# Design review: a minibinder for the diacylglycerol kinase delta PH domain

The target is the PH domain of mouse diacylglycerol kinase delta.

Target sequence: TILKEGMLTKQNNSFQRSKRRYFKLRGRTLYYAKTAKSIIFDEVDLTDASVAESSTKNVNNSFTVITPCRKLILCADNRKEMEDWIAALKTVQN

Starting binder sequence: SRRERIRRLLRIVIRGLREGDPERIVEALRILRALVDEGTRRVINLAIEYARRGDDEIVWEALYALETRLGIDIDELIREQ

In silico complex, binder last:
Amino acid sequence: TILKEGMLTKQNNSFQRSKRRYFKLRGRTLYYAKTAKSIIFDEVDLTDASVAESSTKNVNNSFTVITPCRKLILCADNRKEMEDWIAALKTVQN
Amino acid sequence: SRRERIRRLLRIVIRGLREGDPERIVEALRILRALVDEGTRRVINLAIEYARRGDDEIVWEALYALETRLGIDIDELIREQ
């Protein structure tokens, strides 16, 4: 069962480029790909993850997902969507 | 450096996709697979399988799925060629 899905802006390590990606939260795994119809999704295991609103200046509605292996900086289209994503992610990280 | 090796291998994959050269794609991906962790190898294995089928669009999807795992920007690599 998909707990939440939709487009988010993902910030790569490169400071200059942000990318729109389709995200899907199912079970304890966050999936993403270029489109909802993509065949191959990256999988981010949320075991031991932490999720928090980001304090990055100049980037609105941003939150960070940190796992032992990776750090994702994600931006929602508005504050409500950001809060909804954070809430959904927090329900599965425990 | 390991990062430079990974970027060079990905440029070879991108060139193989542009030129329709699945053997070059698979060869570069096999070398890349040896440099990465198990979770990343899963994505590379899928890329190899689809490259052998000639499903270049899905190989592109695999490259984009590798970005956060490898700390790379595929669009940047494309622009540099």
């Amino acid at each position: 069962t998909i707990l939440k899905e939709g487009m988010l802006t993902k910030q790569n390590n490169s400071f200059q480029r942000s990318k729109r990606r389709y995200f899907k939260l199912r079970g304890r795994t966050l999936y993403y790909a270029k489109t909802a119809k993509s065949i191959i999704f990256d999988e981010v295991d949320l075991t031991d993850a932490s999720v928090a609103e980001s304090s990055t200046k100049n980037v609105n509605n941003s939150f960070t997902v940190i796992t032992p292996c990776r750090k994702l900086i994600l931006c929602a289209d508005n504050r409500k969507e950001m809060e909804d994503w954070i809430a959904a992610l927090k329900t599965v990280q425990n | 450096s390991r990062r430079e090796r990974i970027r060079r291998l990905l440029r070879i994959v991108i060139r193989g996709l542009r030129e329709g050269d699945p053997e070059r794609i698979v060869e570069a991906l096999r070398i890349l697979r040896a440099l990465v962790d198990e979770g990343t190898r899963r994505v590379i294995n899928l890329a190899i399988e689809y490259a052998r089928r000639g499903d270049d669009e899905i190989v592109w999807e695999a490259l984009y799925a590798l970005e956060t795992r490898l700390g790379i920007d595929i669009d940047e690599l494309i622009r540099e060629q």

All structures and outcomes here are computed, not measured, and come from evaluating the interface in predicted complexes.

Step 1. E61Y is predicted to destabilize the complex severely relative to the starting design, the initial reference. Glu61, in binder helix 4, rests against target Ser38 and Ile39 and hydrogen-bonds to the backbone of Ile39 and Ile40. With tyrosine, the binder cannot be placed reliably. A carboxylate suits exposed backbone NH groups, and a bulky phenol probably cannot take over that role.

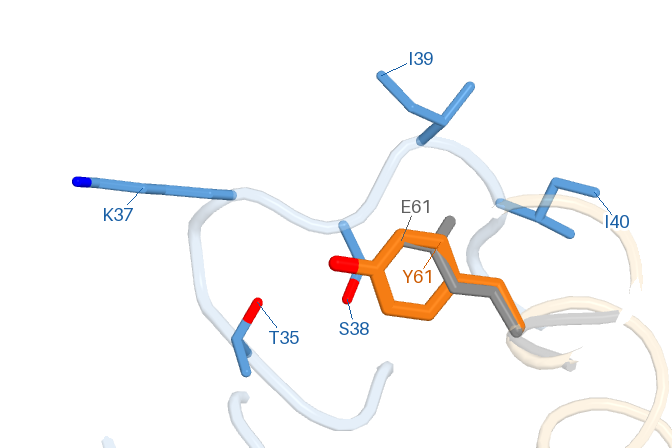
E61Y overlaid on the reference pose near target Ser38, Ile39 and Ile40, with the old side chain gray, the new one orange and target residues blue. Here and below, any dashes link polar atoms that lie close in one sampled model; the text counts only contacts that most of the models share.

Step 2. D73N gives a large predicted loss. Asp73, in the binder loop after helix 4, forms a salt bridge with target Lys19, and the variant has no dependable binding mode. Asparagine is nearly the same shape, so the missing charge is the likely cause.

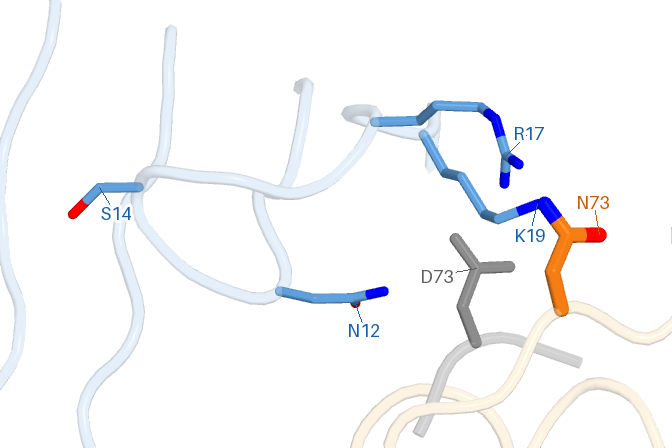
D73N with target Asn12, Ser14, Arg17 and Lys19.

Step 3. With R69Q, the modelled interaction gets much weaker. Arg69, in binder helix 4, forms a salt bridge with target Asp42, hydrogen-bonds to the Glu43 backbone and lies against Arg70 despite their like charges. Glutamine leaves the docking uncertain, perhaps because it is both shorter and uncharged.

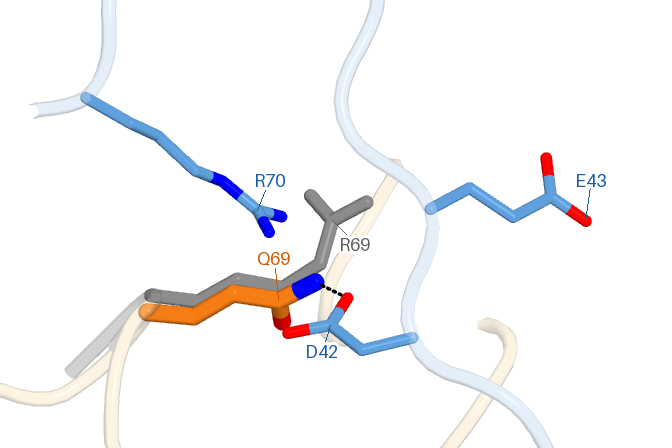
R69Q with target Asp42, Glu43 and Arg70.

Step 4. R69M is predicted to destabilize the complex greatly. No trustworthy arrangement of the chains emerges. Methionine is long and flexible but offers target Asp42 neither a charge nor a hydrogen-bond donor, which suggests that packing alone is insufficient here.

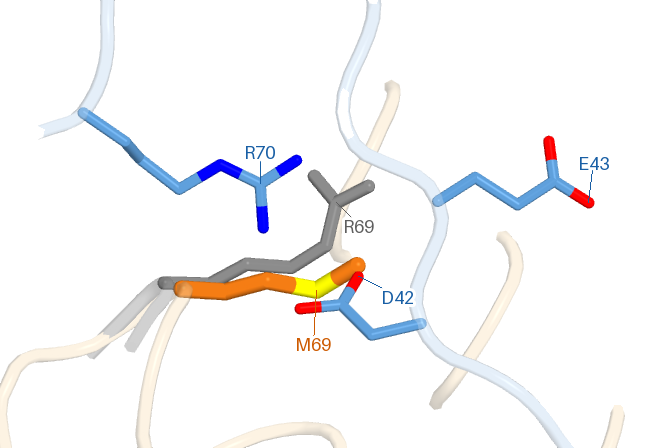
R69M superimposed on the reference pose beside target Asp42, Glu43 and Arg70.

Step 5. A65V+G71N brings a predicted gain and becomes the reference. In binder helix 4, Ala65 touches only target Asp42, whereas Val65 also reaches Ile40. In the following loop, Gly71 grazes target Asn13, and Asn71 brushes Asn12 and Gln16 as well. Binder Leu46 now meets target Ile40, while binder Thr68 and the backbone of Tyr64 hydrogen-bond to target Arg21. In exchange, Thr68 gives up its bonds to target Tyr32 and Asp42, and binder Glu67 its salt bridge to Lys10. Fuller nonpolar packing around Ile40 may help, but the effects of the substitutions cannot be separated.

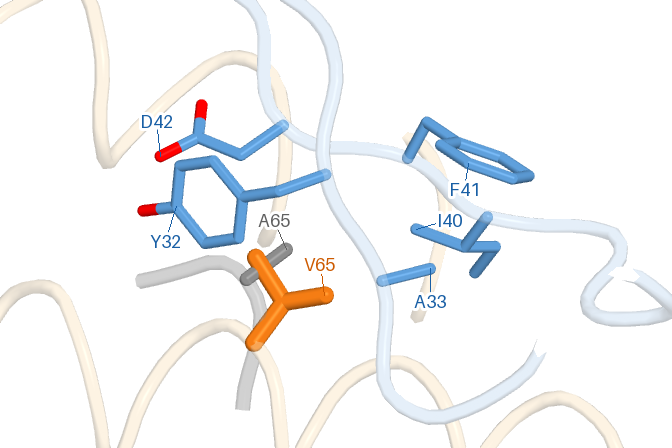
A65V with target Tyr32, Ala33, Ile40, Phe41 and Asp42.

Step 6. D37G makes the modelled interaction weaker. Position 37 lies in a binder loop and has no lasting contact with the target as either residue. Binder Thr68 loses its hydrogen bond to target Arg21, so added flexibility may act at a distance, but local contacts do not explain the result.

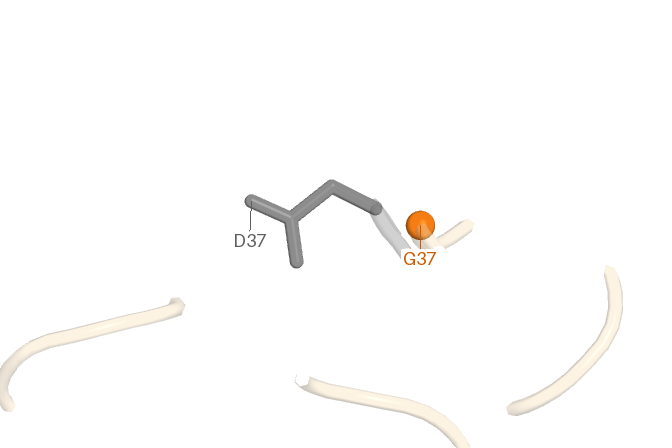
D37G, with no target residue near enough to be drawn.

Step 7. R69W is predicted to destabilize the complex. The binder's tryptophan lies against target Tyr32, Asp42 and Arg70, and a hydrogen bond to Asp42 replaces the salt bridge. Binder Tyr64 and Thr68 lose their bonds to target Arg21, and Thr68 trades packing on Lys10 for a hydrogen bond to it. A large side chain with an NH donor seems able to hold the binder in place, though less well than arginine.

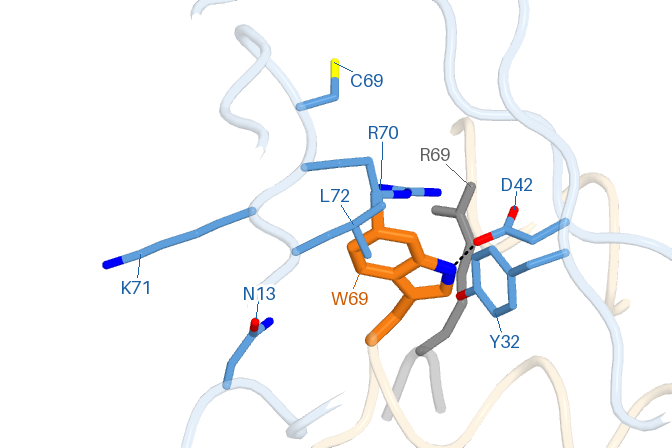
R69W with target Tyr32, Asp42 and Arg70.

Step 8. A large predicted loss follows E61R, and the binder's position becomes uncertain. Arginine donates hydrogen bonds where binder Glu61 accepts them, so it is probably a poor partner for the backbone of target Ile39 and Ile40.

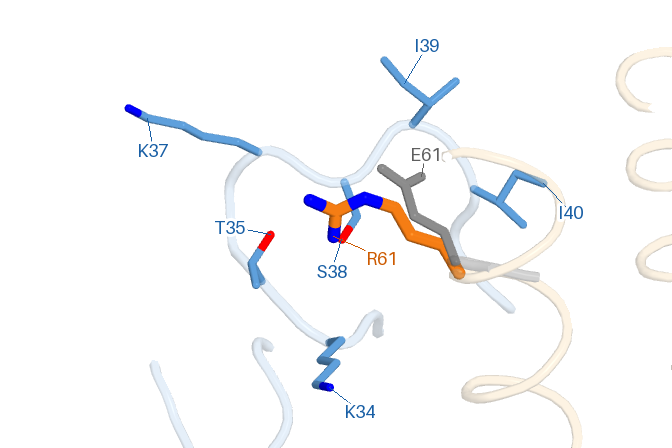
E61R overlaid on the reference pose near target Lys34, Ser38, Ile39 and Ile40.

Step 9. E61M+R69L is predicted to destabilize the complex heavily, leaving no credible docking. These nonpolar side chains cannot reproduce binder Glu61's bonds to the target backbone or binder Arg69's salt bridge to target Asp42. Either change could be responsible, or both.

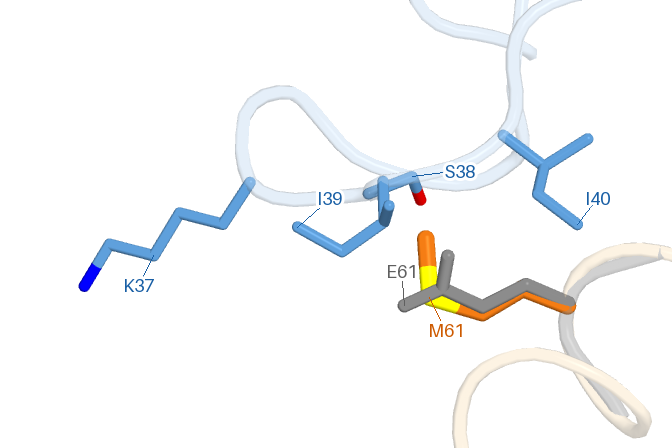
E61M superimposed on the reference pose beside target Lys37, Ser38, Ile39 and Ile40.

Step 10. R69F leaves the modelled interaction far weaker, with no reliable placement of the binder. Phenylalanine is aromatic like tryptophan but has no donor for target Asp42, which may explain why it fares worse.

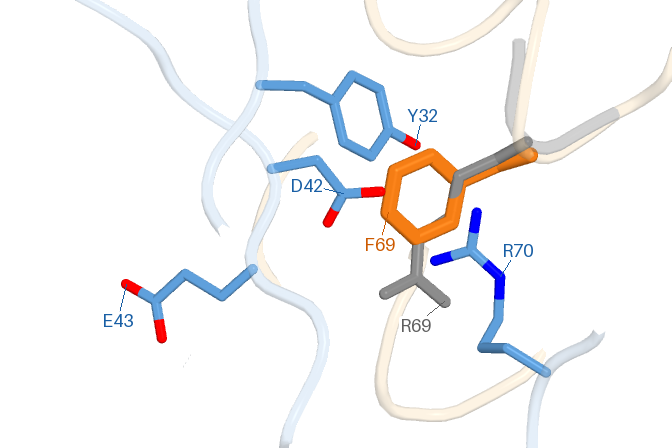
R69F overlaid on the reference pose near target Tyr32, Asp42, Glu43 and Arg70.

Step 11. Y64V produces a large predicted loss. Tyr64, in binder helix 4, leans on target Lys34 and hydrogen-bonds through its backbone to Arg21. With valine, the complex is not modelled with confidence. Valine keeps the backbone group, so this particular reference may depend on the ring's packing, though the contacts leave the cause open.

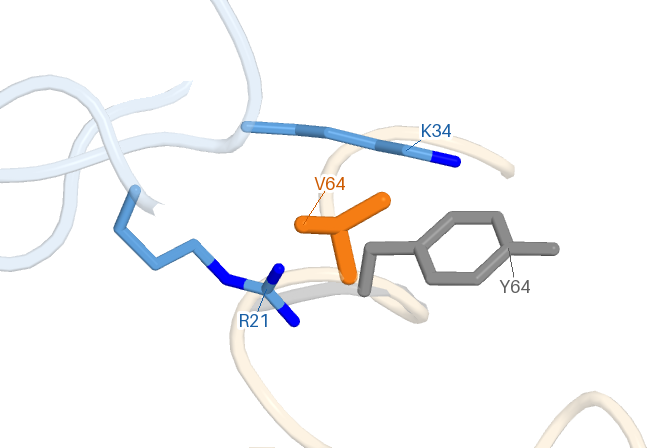
Y64V superimposed on the reference pose beside target Arg21 and Lys34.

Step 12. V65T+N71Q is predicted to destabilize the complex. Binder Thr65 still touches target Asp42 but replaces valine's packing on Ile40 with a hydrogen bond to its backbone. Binder Gln71 only skims target Asn13, losing the light contacts with Asn12 and Gln16, and binder Thr68 no longer bonds to target Arg21. The new hydrogen bond apparently fails to compensate, although neither substitution can be blamed alone.

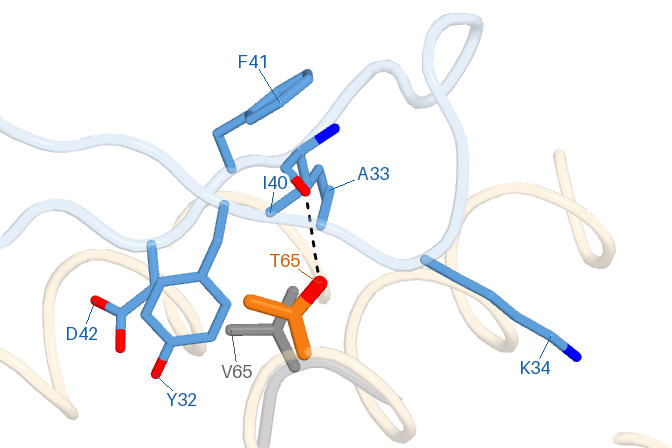
V65T with target Tyr32, Ala33, Ile40 and Asp42.

Step 13. With T68D, the modelled interaction gets stronger, and the variant is carried forward as the reference. Thr68, in binder helix 4, sits against target Lys10 and Tyr32 and hydrogen-bonds to Arg21. Aspartate keeps that packing and forms salt bridges with both Lys10 and Arg21. A short acidic side chain likely suits this basic patch on the target's strands better than a neutral hydroxyl does.

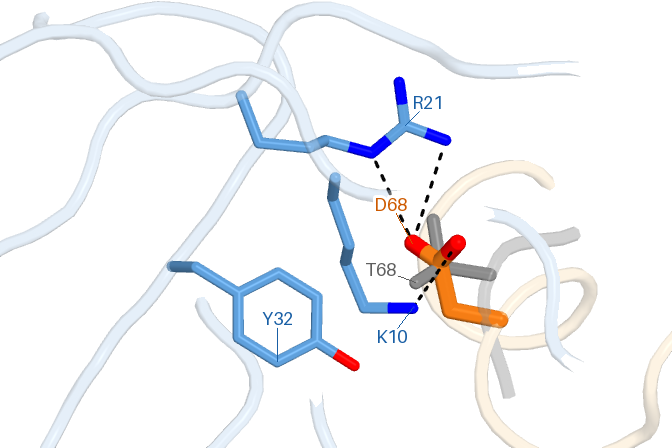
T68D with target Lys10, Arg21 and Tyr32.

Step 14. L46V+N71Q results in a large predicted loss. Position 46, in binder helix 3, still touches target Ile40. Binder Gln71 keeps the hydrogen bond that Asn71 now makes to target Ser14, but not its packing. Binder Val65 gains contact with target Ala33 and Ile40, and binder Asp68 swaps target Arg21 for Arg70 as a salt-bridge partner. Binder Arg42 loses its bond to the target Phe41 backbone, and binder Tyr50 leaves Ile39. The pair seems to shift the interface unfavorably, with neither substitution isolated.

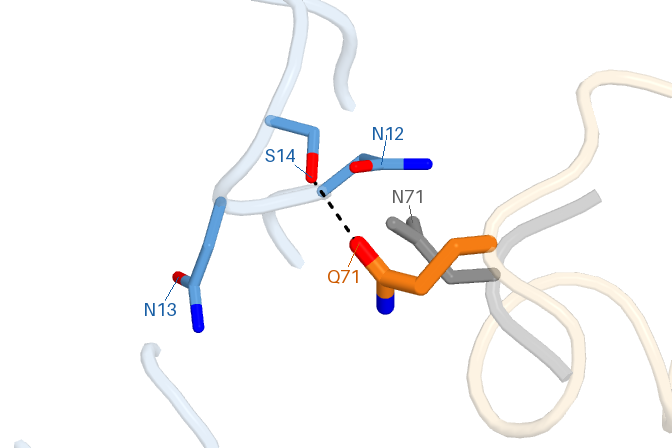
N71Q with target Asn12, Asn13 and Ser14.

Step 15. I72V leaves predicted stability essentially unchanged, and the reference stays. Ile72, in the binder loop, has no consistent target contact, and valine only grazes target Asn12 and Phe15. Removing a methyl group at the interface's edge appears to matter little.

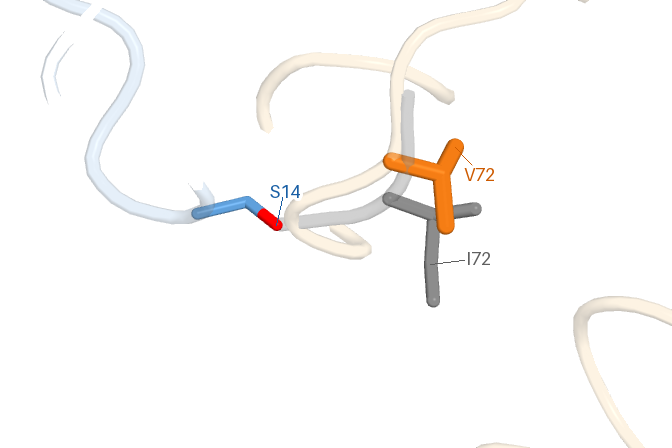
I72V with target Ser14.

Step 16. I58R+E61D is predicted to destabilize the complex substantially. In binder helix 4, Ile58 covers target Ile39 and Ile40, whereas arginine touches only Ile39. Binder Asp61 rests on target Ser38 and Ile40 and keeps the hydrogen bond to the Ile39 backbone, but loses the one to Ile40. Binder Tyr50 moves from target Ile39 to Ile40, and binder Val65 meets Phe41. A charge on the nonpolar patch and the shorter reach of aspartate could each contribute.

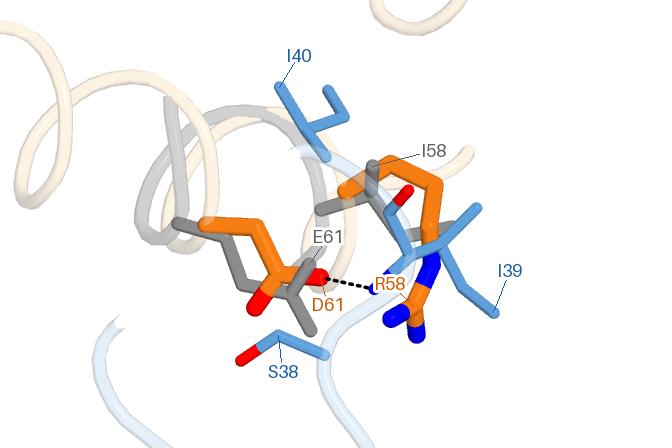
I58R+E61D with target Ser38, Ile39 and Ile40.

Step 17. R69D makes the modelled interaction much weaker, and no convincing complex is predicted. Reversing the binder's charge here removes the salt bridge and probably repels target Asp42. Any attraction to nearby target Arg70 appears insufficient.

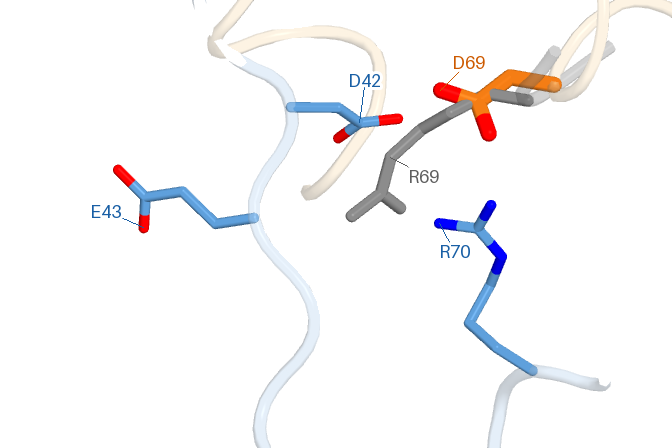
R69D with target Asp42, Glu43 and Arg70.

Step 18. Y64V is predicted to stabilize the complex and becomes the reference. Binder Tyr64 by now makes only glancing contact with target Arg21 and Lys34, while valine settles against both. The same substitution gives a large predicted loss in step 11, and T68D is the only sequence difference between those references. Asp68's salt bridges may secure this region well enough that the ring becomes dispensable and a compact side chain fits better.

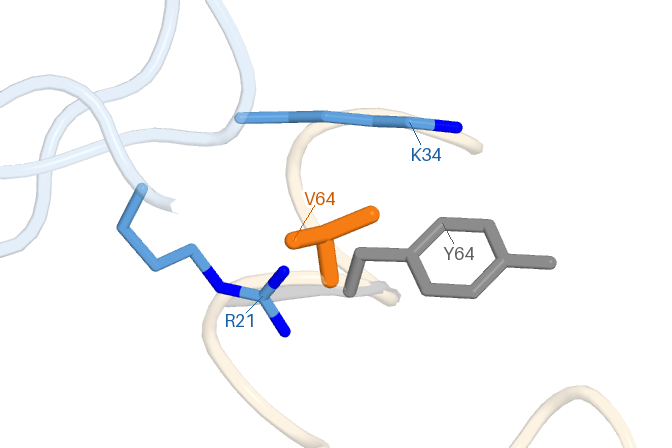
Y64V with target Arg21 and Lys34.

Step 19. L46K+A62L causes a large predicted loss. Binder Lys46 gives up leucine's contact with target Ile40, while Leu62, in binder helix 4, presses on Ile40 where alanine only brushes it. Binder Glu61 gains packing on target Ile40, and binder Glu67 a salt bridge to Lys19. However, binder Arg42 loses its salt bridge to target Glu43, binder Tyr50 its contact with Ile39, and binder Val64 its contact with Arg21. Lysine may be too polar here, or leucine too bulky.

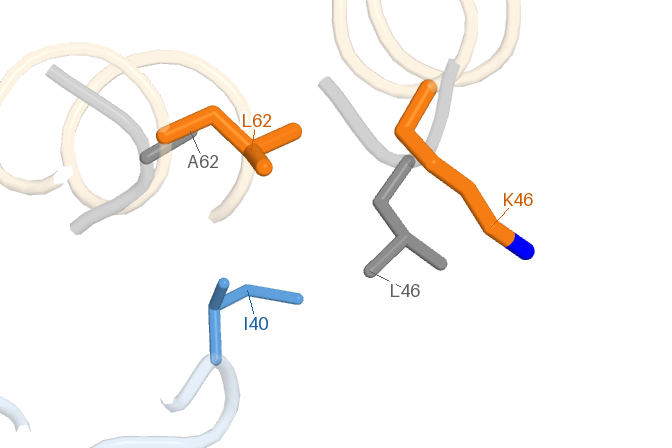
L46K+A62L with target Ile40.

The best design is the reference from step 18, carrying Y64V+A65V+T68D+G71N. Its interface is modelled with confidence, and it represents a large predicted gain over the start.

Final binder sequence: SRRERIRRLLRIVIRGLREGDPERIVEALRILRALVDEGTRRVINLAIEYARRGDDEIVWEALVVLEDRLNIDIDELIREQ

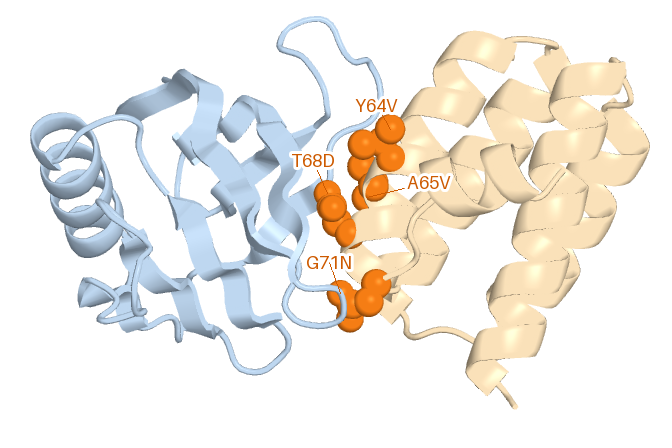
The whole final complex, with the target pale blue, the binder pale orange and side chains that differ from the start as orange spheres.

The predictions favor a binder whose helix 4 carries most of the interface, with glutamate at 61 to accept hydrogen bonds from the backbone of target Ile39 and Ile40, and arginine at 69 to pair with target Asp42. Every variant that changes either position is a predicted loss. Across the target's basic surface, they favor acidic side chains: binder Asp68 against Lys10 and Arg21, and binder Asp73, which pairs with Lys19 at the start and Arg17 in the final model. Binder Glu67 and Asp75 also pair with target Arg21 and Lys19, and binder Arg42 with target Glu43, although these positions are untested.

Around target Ile39 and Ile40, the predictions favor keeping the packing from binder Leu46, Tyr50 and Ile58, with a small residue at 62. Binder Val65 and Asn71 are favored together. The evidence for 46, 58, 62, 65 and 71 comes only from paired substitutions, and Tyr50 is never varied. Valine at binder position 64 is favored with Asp68 but not with Thr68, while position 72 tolerates isoleucine or valine. The predictions argue against replacing binder Glu61 or Arg69, neutralizing Asp73, introducing charge beside the target's isoleucines, or placing glycine at binder position 37.